A nanobody against an XRE-family transcriptional regulator

This site posed a mixed chemical problem. A helical surface carried acidic side chains close to basic and hydrophobic ones, and nearby a loop at the end of the chain offered arginines, small nonpolar residues and backbone groups. A binder had to find some fit to this patchwork. The target was a transcriptional regulator with an XRE-family helix-turn-helix domain from Methylobacteriaceae, and the sequence used may be just one domain of it. All structures and binding effects described here came from computation, and none was measured.

Target sequence: MTSEMVRAARMLLRWDQKDLAEASGIALSTIKRLETKPGPLGAHGATIQVLRLALEKAGVTFIEGDTCGVQIAAVRGQR

Starting nanobody: QVQLQESGGGLVQPGGSLRLSCAASGTLDSAYRQGWYRQAPGKERELVASILGEDIARYAESVEGRFTISRDNVKNTLYLQMNSLKPEDTAMYYCRDKRTDSWGQGTQVTVSS

Predicted complex (target, then binder):
Amino acid sequence: MTSEMVRAARMLLRWDQKDLAEASGIALSTIKRLETKPGPLGAHGATIQVLRLALEKAGVTFIEGDTCGVQIAAVRGQR
Amino acid sequence: QVQLQESGGGLVQPGGSLRLSCAASGTLDSAYRQGWYRQAPGKERELVASILGEDIARYAESVEGRFTISRDNVKNTLYLQMNSLKPEDTAMYYCRDKRTDSWGQGTQVTVSS
Repeated sequence: MTSEMVRAARMLLRWDQKDLAEASGIALSTIKRLETKPGPLGAHGATIQVLRLALEKAGVTFIEGDTCGVQIAAVRGQR
Repeated sequence: QVQLQESGGGLVQPGGSLRLSCAASGTLDSAYRQGWYRQAPGKERELVASILGEDIARYAESVEGRFTISRDNVKNTLYLQMNSLKPEDTAMYYCRDKRTDSWGQGTQVTVSS
């Protein structure tokens, strides 16, 4: 999971960084630091898992492997 | 599209209470933030309260402890319980759904002796 994937997930949910902090229980300053540096998250695996679970609970799917990205169900994101 | 209709505004004395309602024409998806904003004459619209998920609420410092936001997912209705009202709370109050970036037409709250 990368800084870019976290930012993309927030954009799909229309969350700001404070929303992610509140949903995950991770400090806002930590969210800001992790999102500033490009590429793989510079955090312990437990922190990464907490972020992933918060975003997945909100409906985000992370795609990792030969391709990478983030998605939400079309019905949820559409008008 | 989601249509939003506010109600429950009115004239109230200082120290009084009002409950605002925002009826939505469709689902208020709890994965997205919904909120109440207010605008007094000559001022910018400001966040009053917002809710994410079941119970993640955010309040402006000026209303914390006095106002309570809630959402009824069965009725697709957002509420703002306003207690201990002050003249400074006088404004047009608007409901917003961030999933659709929709706003209601507003309901006037006037706190005056």

Residues were numbered sequentially along each chain, without an antibody numbering scheme. In the starting model, the binder's CDR1 loop lay against target Leu12 to Trp15 and Arg76. Binder Arg33 and the CDR2 loop faced an acidic patch, while CDR3 made hydrogen bonds to the target backbone. Each mutant was made from, and compared with, the best design at that point, called the parent.

The first mutant changed Tyr32 to Trp in the binder's CDR1. The tyrosine had hydrogen-bonded to the backbone of target Leu12 and rested against Leu13, Arg14 and Arg76. The mutant came out far behind in the prediction. No reliable binding arrangement emerged, perhaps because the larger indole ring could not fit where the phenol had been.

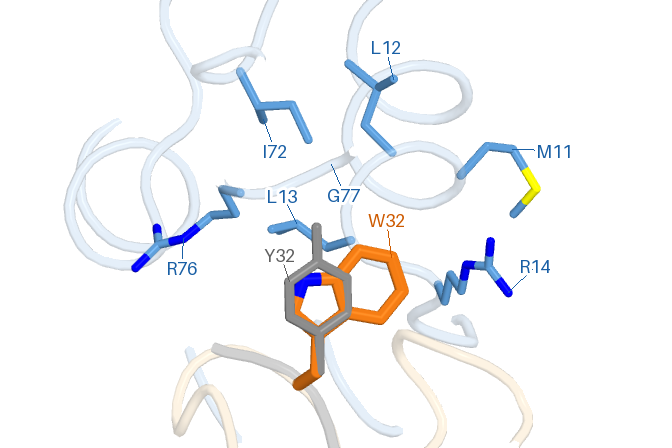
Tyr32 to Trp is overlaid on the parent's pose, with the old side chain gray, the new one orange and target residues, including Leu12, Leu13 and Arg14, blue. The close-ups each come from a single predicted structure, whose polar contacts are dashed; the discussion ignores those that don't recur across predictions.

Next came a pair of CDR1 replacements, Asp29 to Tyr and Ala31 to Ser. The aspartate had formed a salt bridge with target Arg76, while the alanine had touched Ala58 and made a backbone hydrogen bond to Trp15. The pair was predicted to be highly advantageous, and this mutant became the parent. The binder shifted, laying Tyr29 along target Ala74, Val75 and Arg76. Ser31 kept the Trp15 bond and added one to the Val75 backbone. Binder Thr27 also gained a hydrogen bond to Arg76, and binder Ser30 paired its backbone with that of Val75. A broader hold on the target's terminal loop probably outweighed the lost salt bridge, though neither replacement could be credited alone.

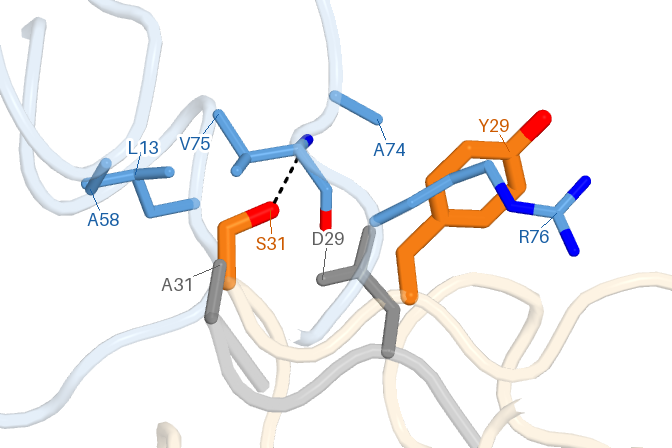
Asp29 to Tyr and Ala31 to Ser are shown with target Leu13, Ala58, Ala74, Val75 and Arg76.

In CDR2, Arg58 to Leu replaced a side chain that formed salt bridges with target Asp16, Asp19 and Glu22, while lying against the like-charged Lys18. This was predicted to be severely damaging. The binder could not be placed with confidence, which suggested that attraction to the acidic patch mattered more than any repulsion from the lysine.

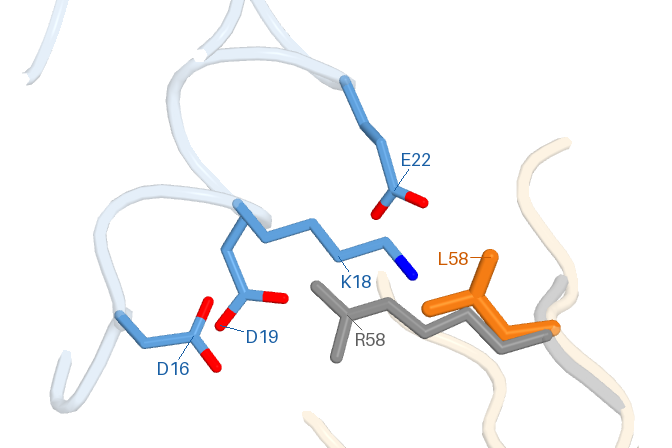
Arg58 to Leu is overlaid on the parent's pose beside target Asp16, Lys18, Asp19 and Glu22.

Binder Ser31, hydrogen-bonded to target Trp15 and Val75, was then changed to Ile. The mutant was far inferior by the score and gave no dependable complex. Isoleucine is branched, bulkier and lacks a hydroxyl, so either crowding or lost hydrogen bonding could have been responsible.

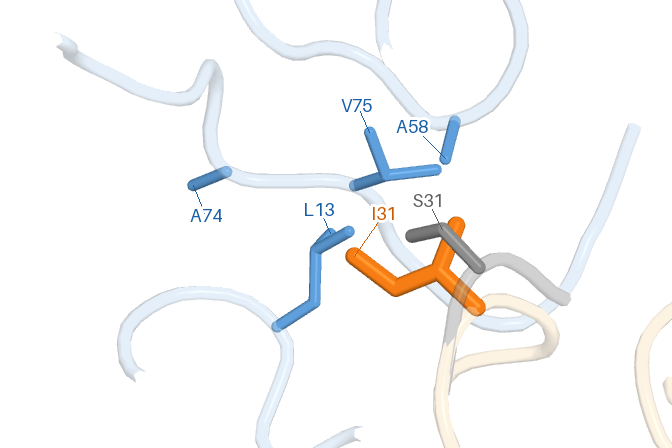
Ser31 to Ile is shown among target Leu13, Ala58, Ala74 and Val75.

Another mutant combined Tyr32 to Trp with Leu52 to Ser in CDR2. In this parent the tyrosine bonded to the backbone of target Leu12 and touched Leu13, Arg14 and Ile72, and the leucine lay against Trp15 and Asp19. The combination was predicted to be very harmful. Again no convincing pose appeared. Tryptophan alone had done the same in the earlier parent, so little could be learned about the serine.

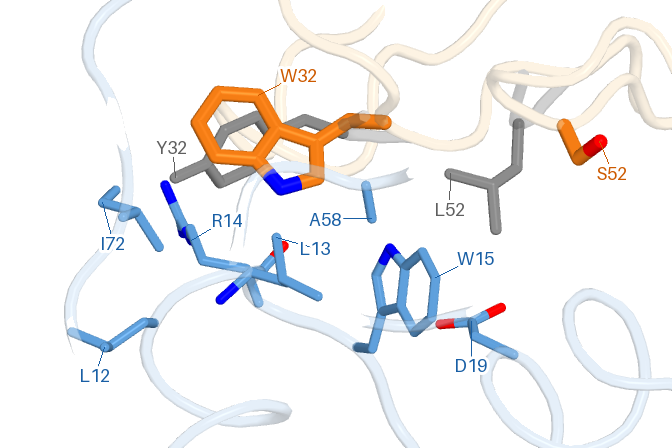
Tyr32 to Trp and Leu52 to Ser appear with target residues including Leu13, Arg14, Trp15 and Asp19.

Ile56 to Leu altered a CDR2 residue that touched target Glu22 and Ala23. The prediction put this mutant far behind. Leucine reached Glu22 but not Ala23, and in CDR1, Thr27 lost target Arg76 and Ser30 lost its backbone pairing with Val75. Moving a methyl branch may have changed how the whole binder was seated.

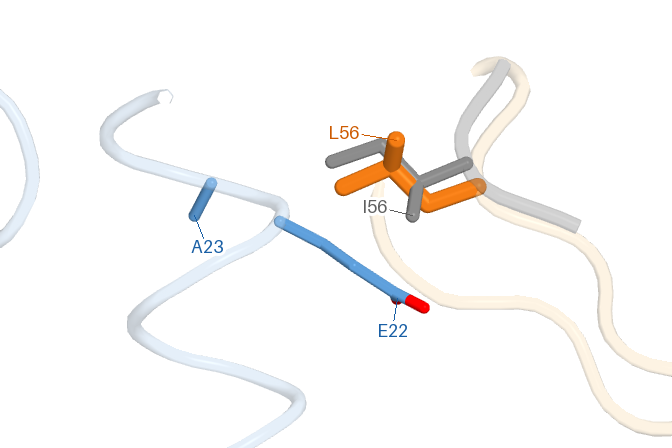
Ile56 to Leu is shown next to target Glu22 and Ala23.

Its neighbor, binder Ala57, had no lasting contact with the target and was changed to Ile. This mutant came out ahead in the prediction and became the parent. The isoleucine made no lasting contact either, so the interface did not explain the gain. An effect on the shape of CDR2 was one possibility.

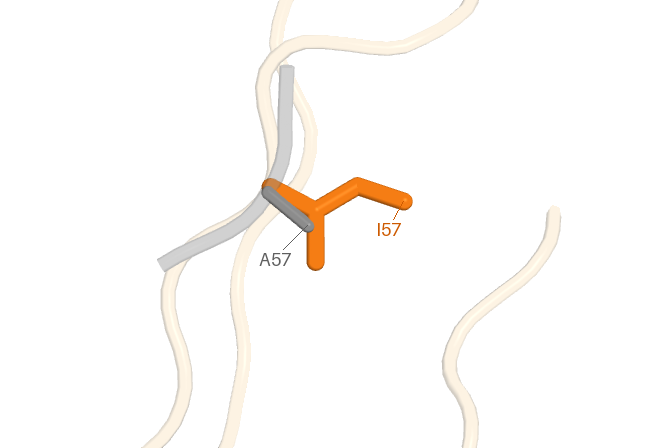
Ala57 to Ile is shown with no target residue near enough to draw.

Back in CDR1, Ser30 to Gly was paired with Ser31 to Arg. Ser30 had hydrogen-bonded to the backbone of target Val75, and Ser31 by now bonded to Trp15, Ala58 and Val75 and touched Ala74. By the score, the mutant was greatly inferior. The binder moved, the glycine made no steady contact, and binder Thr27 lost Arg76. The new arginine kept the Trp15 bond and reached target Ile72 and the Ala73 backbone. Glycine's flexibility, arginine's length or both may have disturbed the alignment with Val75.

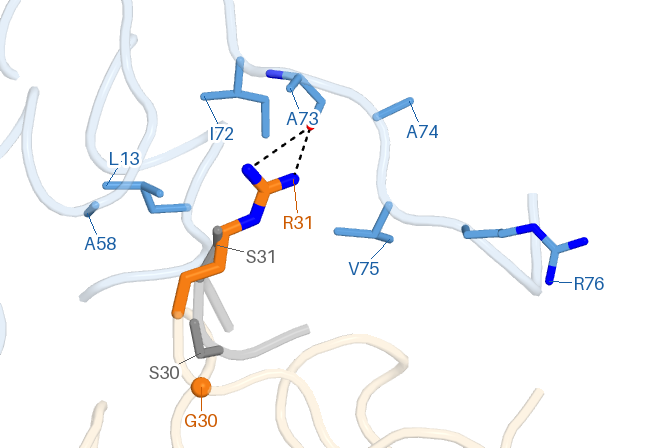
Ser30 to Gly and Ser31 to Arg are shown with target Leu13, Ala58 and Ile72 through Arg76.

Tyr32 to His and Leu52 to Tyr were made together, at the binder positions that met target Leu12 to Arg14 and Ile72, and Trp15 and Asp19, respectively. The pair was predicted to be strongly damaging. In a shifted pose, the histidine only grazed Val75, and the new tyrosine lay on Trp15 and Ala23. Binder Lys98 gained a salt bridge with Asp19, but this apparently could not make up for the contacts CDR1 had lost.

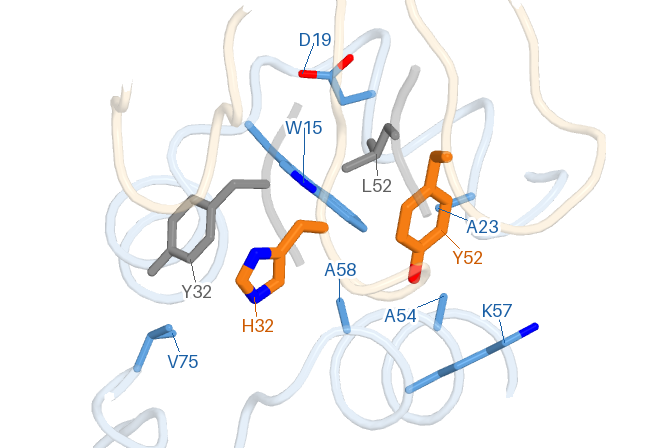
Tyr32 to His and Leu52 to Tyr appear with target residues including Trp15, Asp19, Ala23 and Val75.

Binder Tyr32 to Lys exchanged the ring lying against target Leu13, Arg14 and Ile72 for a flexible, charged chain. It fell far behind in the prediction, with no trustworthy pose. A positive charge was probably ill suited to hydrophobic neighbors and a nearby arginine.

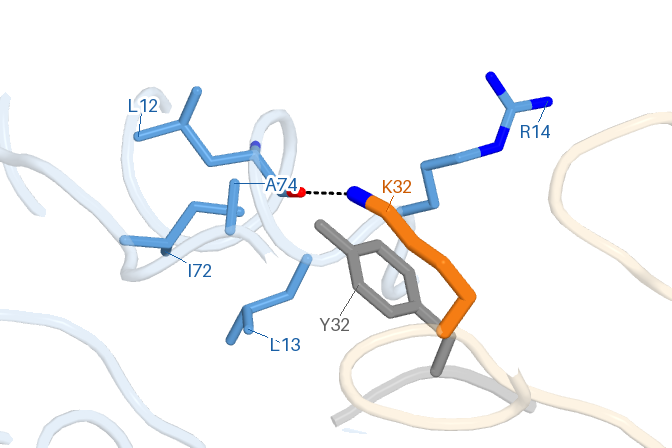
Tyr32 to Lys is shown with target Leu12, Leu13, Arg14, Ile72 and Ala74.

Tyr32 to Phe removed only the hydroxyl, the group bonded to the backbone of target Leu12. This replacement was predicted to be harmful, though less so than the others at this position. The ring still touched Leu13, Arg14 and Ile72 and added Ala74, while binder Ser31 lost its bond to Ala58. A six-membered ring seemed to supply much of the fit, with the hydroxyl contributing through bonding or positioning.

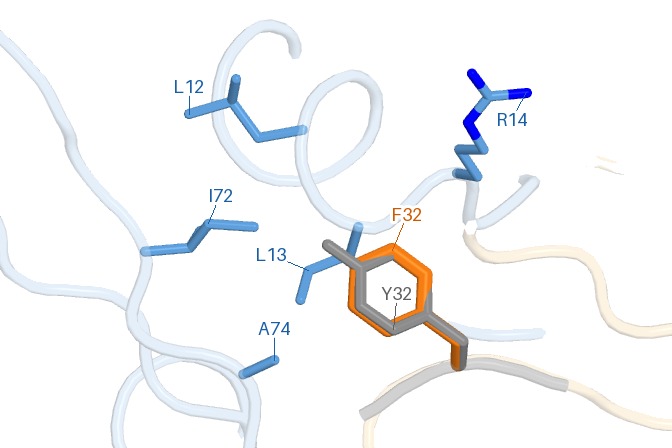
Tyr32 to Phe is shown with target Leu12, Leu13, Arg14, Ile72 and Ala74.

Arg58 to Leu was repeated in the parent carrying Ile57, where the arginine still paired with target Asp16, Asp19 and Glu22. It was far inferior by the score. As before, no reliable complex was found, consistent with a need for positive charge opposite this patch.

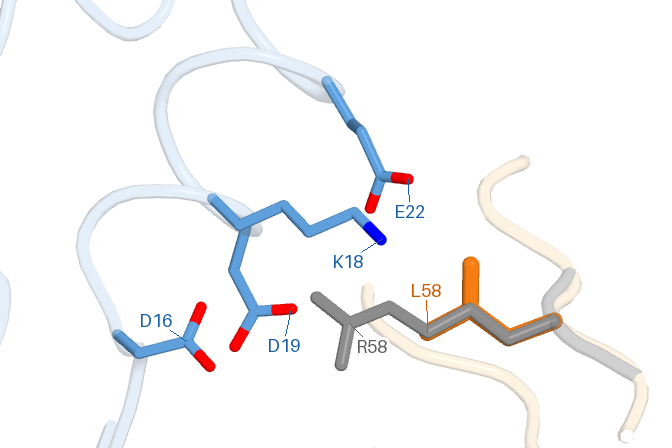
Arg58 to Leu is overlaid on the pose of the Ile57 parent, near target Asp16, Lys18, Asp19 and Glu22.

Ser30 to Ile changed a CDR1 residue that bonded to the backbone of target Val75 through both main chain and side chain. It was predicted to be helpful and was carried forward. Isoleucine kept the main-chain bond and lay against Val75, Arg76 and Gly77. This added packing probably compensated for the lost hydroxyl. Binder Tyr32 meanwhile lost its Ile72 contact and its Leu12 bond, so that bond appeared dispensable in this setting.

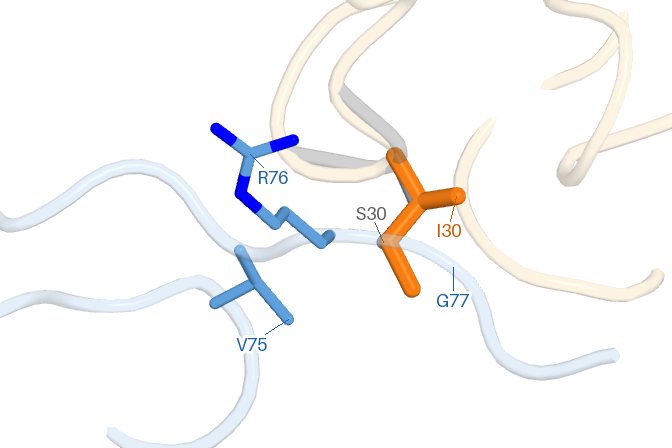
Ser30 to Ile is shown alongside target Val75, Arg76 and Gly77.

In the new parent, Ser31 to Phe replaced the serine that bonded to target Trp15, Ala58 and Val75 and touched Ala74. The mutant came out a long way behind in the prediction. Phenylalanine kept the backbone bond to Trp15 and leaned on target Lys57 and Ala58, but the serine's other bonds vanished, as did the pairing of binder Ile30 with Val75. The ring may have pushed the two loops apart.

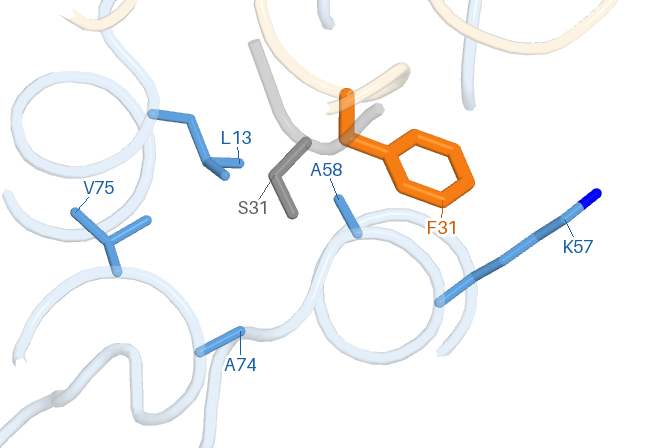
Ser31 to Phe is shown with target Leu13, Lys57, Ala58, Ala74 and Val75.

Ser31 to Val put a smaller nonpolar group among those same target partners. It was predicted to be very damaging. No settled pose was obtained, suggesting that even modest branching without a hydroxyl suited this spot poorly.

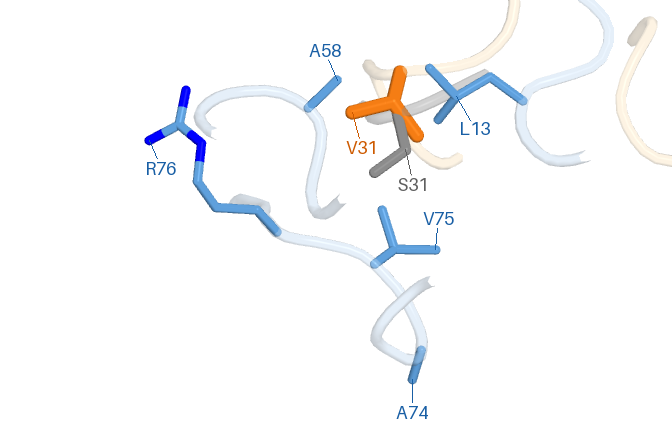
Ser31 to Val is shown with target Leu13, Ala58, Ala74, Val75 and Arg76.

Binder Tyr29, which stretched along target Ala74, Val75 and Arg76, was changed to Val. The score ranked this mutant as much inferior. Valine touched only Val75, the binder shifted, and its Ile30 lost the backbone pairing. The broad aromatic ring had probably helped to hold the target loop in register.

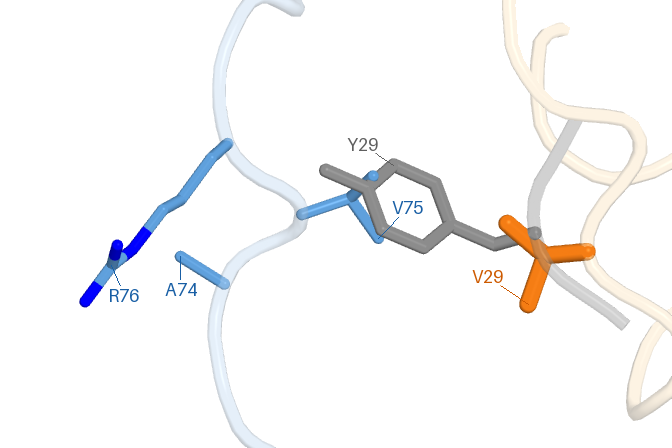
Tyr29 to Val is shown beside target Ala74, Val75 and Arg76.

Ser31 to Thr added a methyl group to the binder residue bonded to target Trp15, Ala58 and Val75. The replacement was predicted to be harmful, though less severely than valine. Threonine kept all the serine's contacts, so these did not account for the decline, and mild crowding was only a guess. Since threonine and valine have similar shapes, their difference pointed to the value of the hydroxyl.

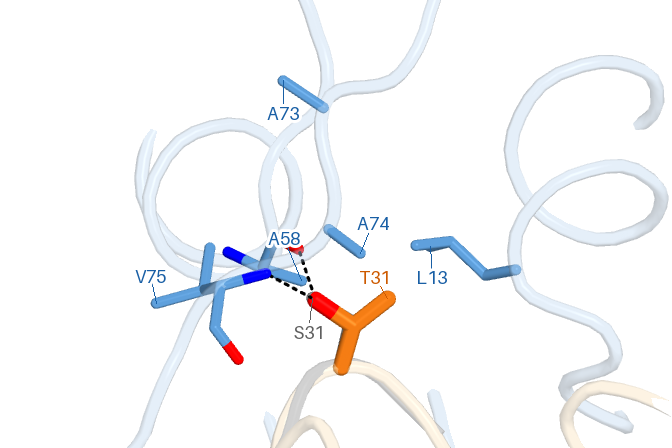
Ser31 to Thr is shown with target Leu13, Ala58, Ala73, Ala74 and Val75.

The best design overall carried Asp29 to Tyr, Ser30 to Ile, Ala31 to Ser and Ala57 to Ile. It came out far ahead of the start in the prediction, with a confidently modelled interface.

Final nanobody: QVQLQESGGGLVQPGGSLRLSCAASGTLYISYRQGWYRQAPGKERELVASILGEDIIRYAESVEGRFTISRDNVKNTLYLQMNSLKPEDTAMYYCRDKRTDSWGQGTQVTVSS

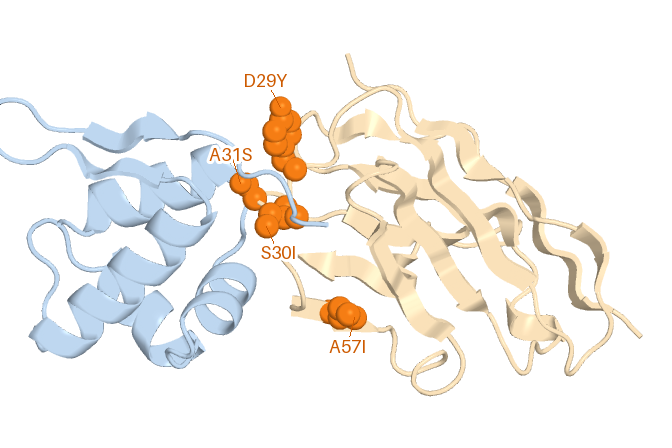
The whole final complex is shown with the target pale blue, the binder pale orange and the side chains that differ from the start as orange spheres.

The predictions favored a binder that held the target's terminal loop and acidic patch at once. Along the loop, they preferred a broad aromatic side chain at binder position 29, a hydrophobic one at 30 with its backbone paired to target Val75, and a small hydroxyl-bearing serine at 31. Tyrosine was the best residue tried at 32, beside target Leu13. Opposite the acidic patch, binder Arg33 and Arg58 supplied positive charge, with Leu52 and Ile56 packing nearby, although Arg33 was never varied and Leu52 never alone. Isoleucine was favored over alanine at 57 despite making no steady contact. The changes to avoid, by these predictions, were bulk or branching at 31, a small valine at 29, a larger ring or a lysine at 32, altered branching at 56 and loss of the charge at 58.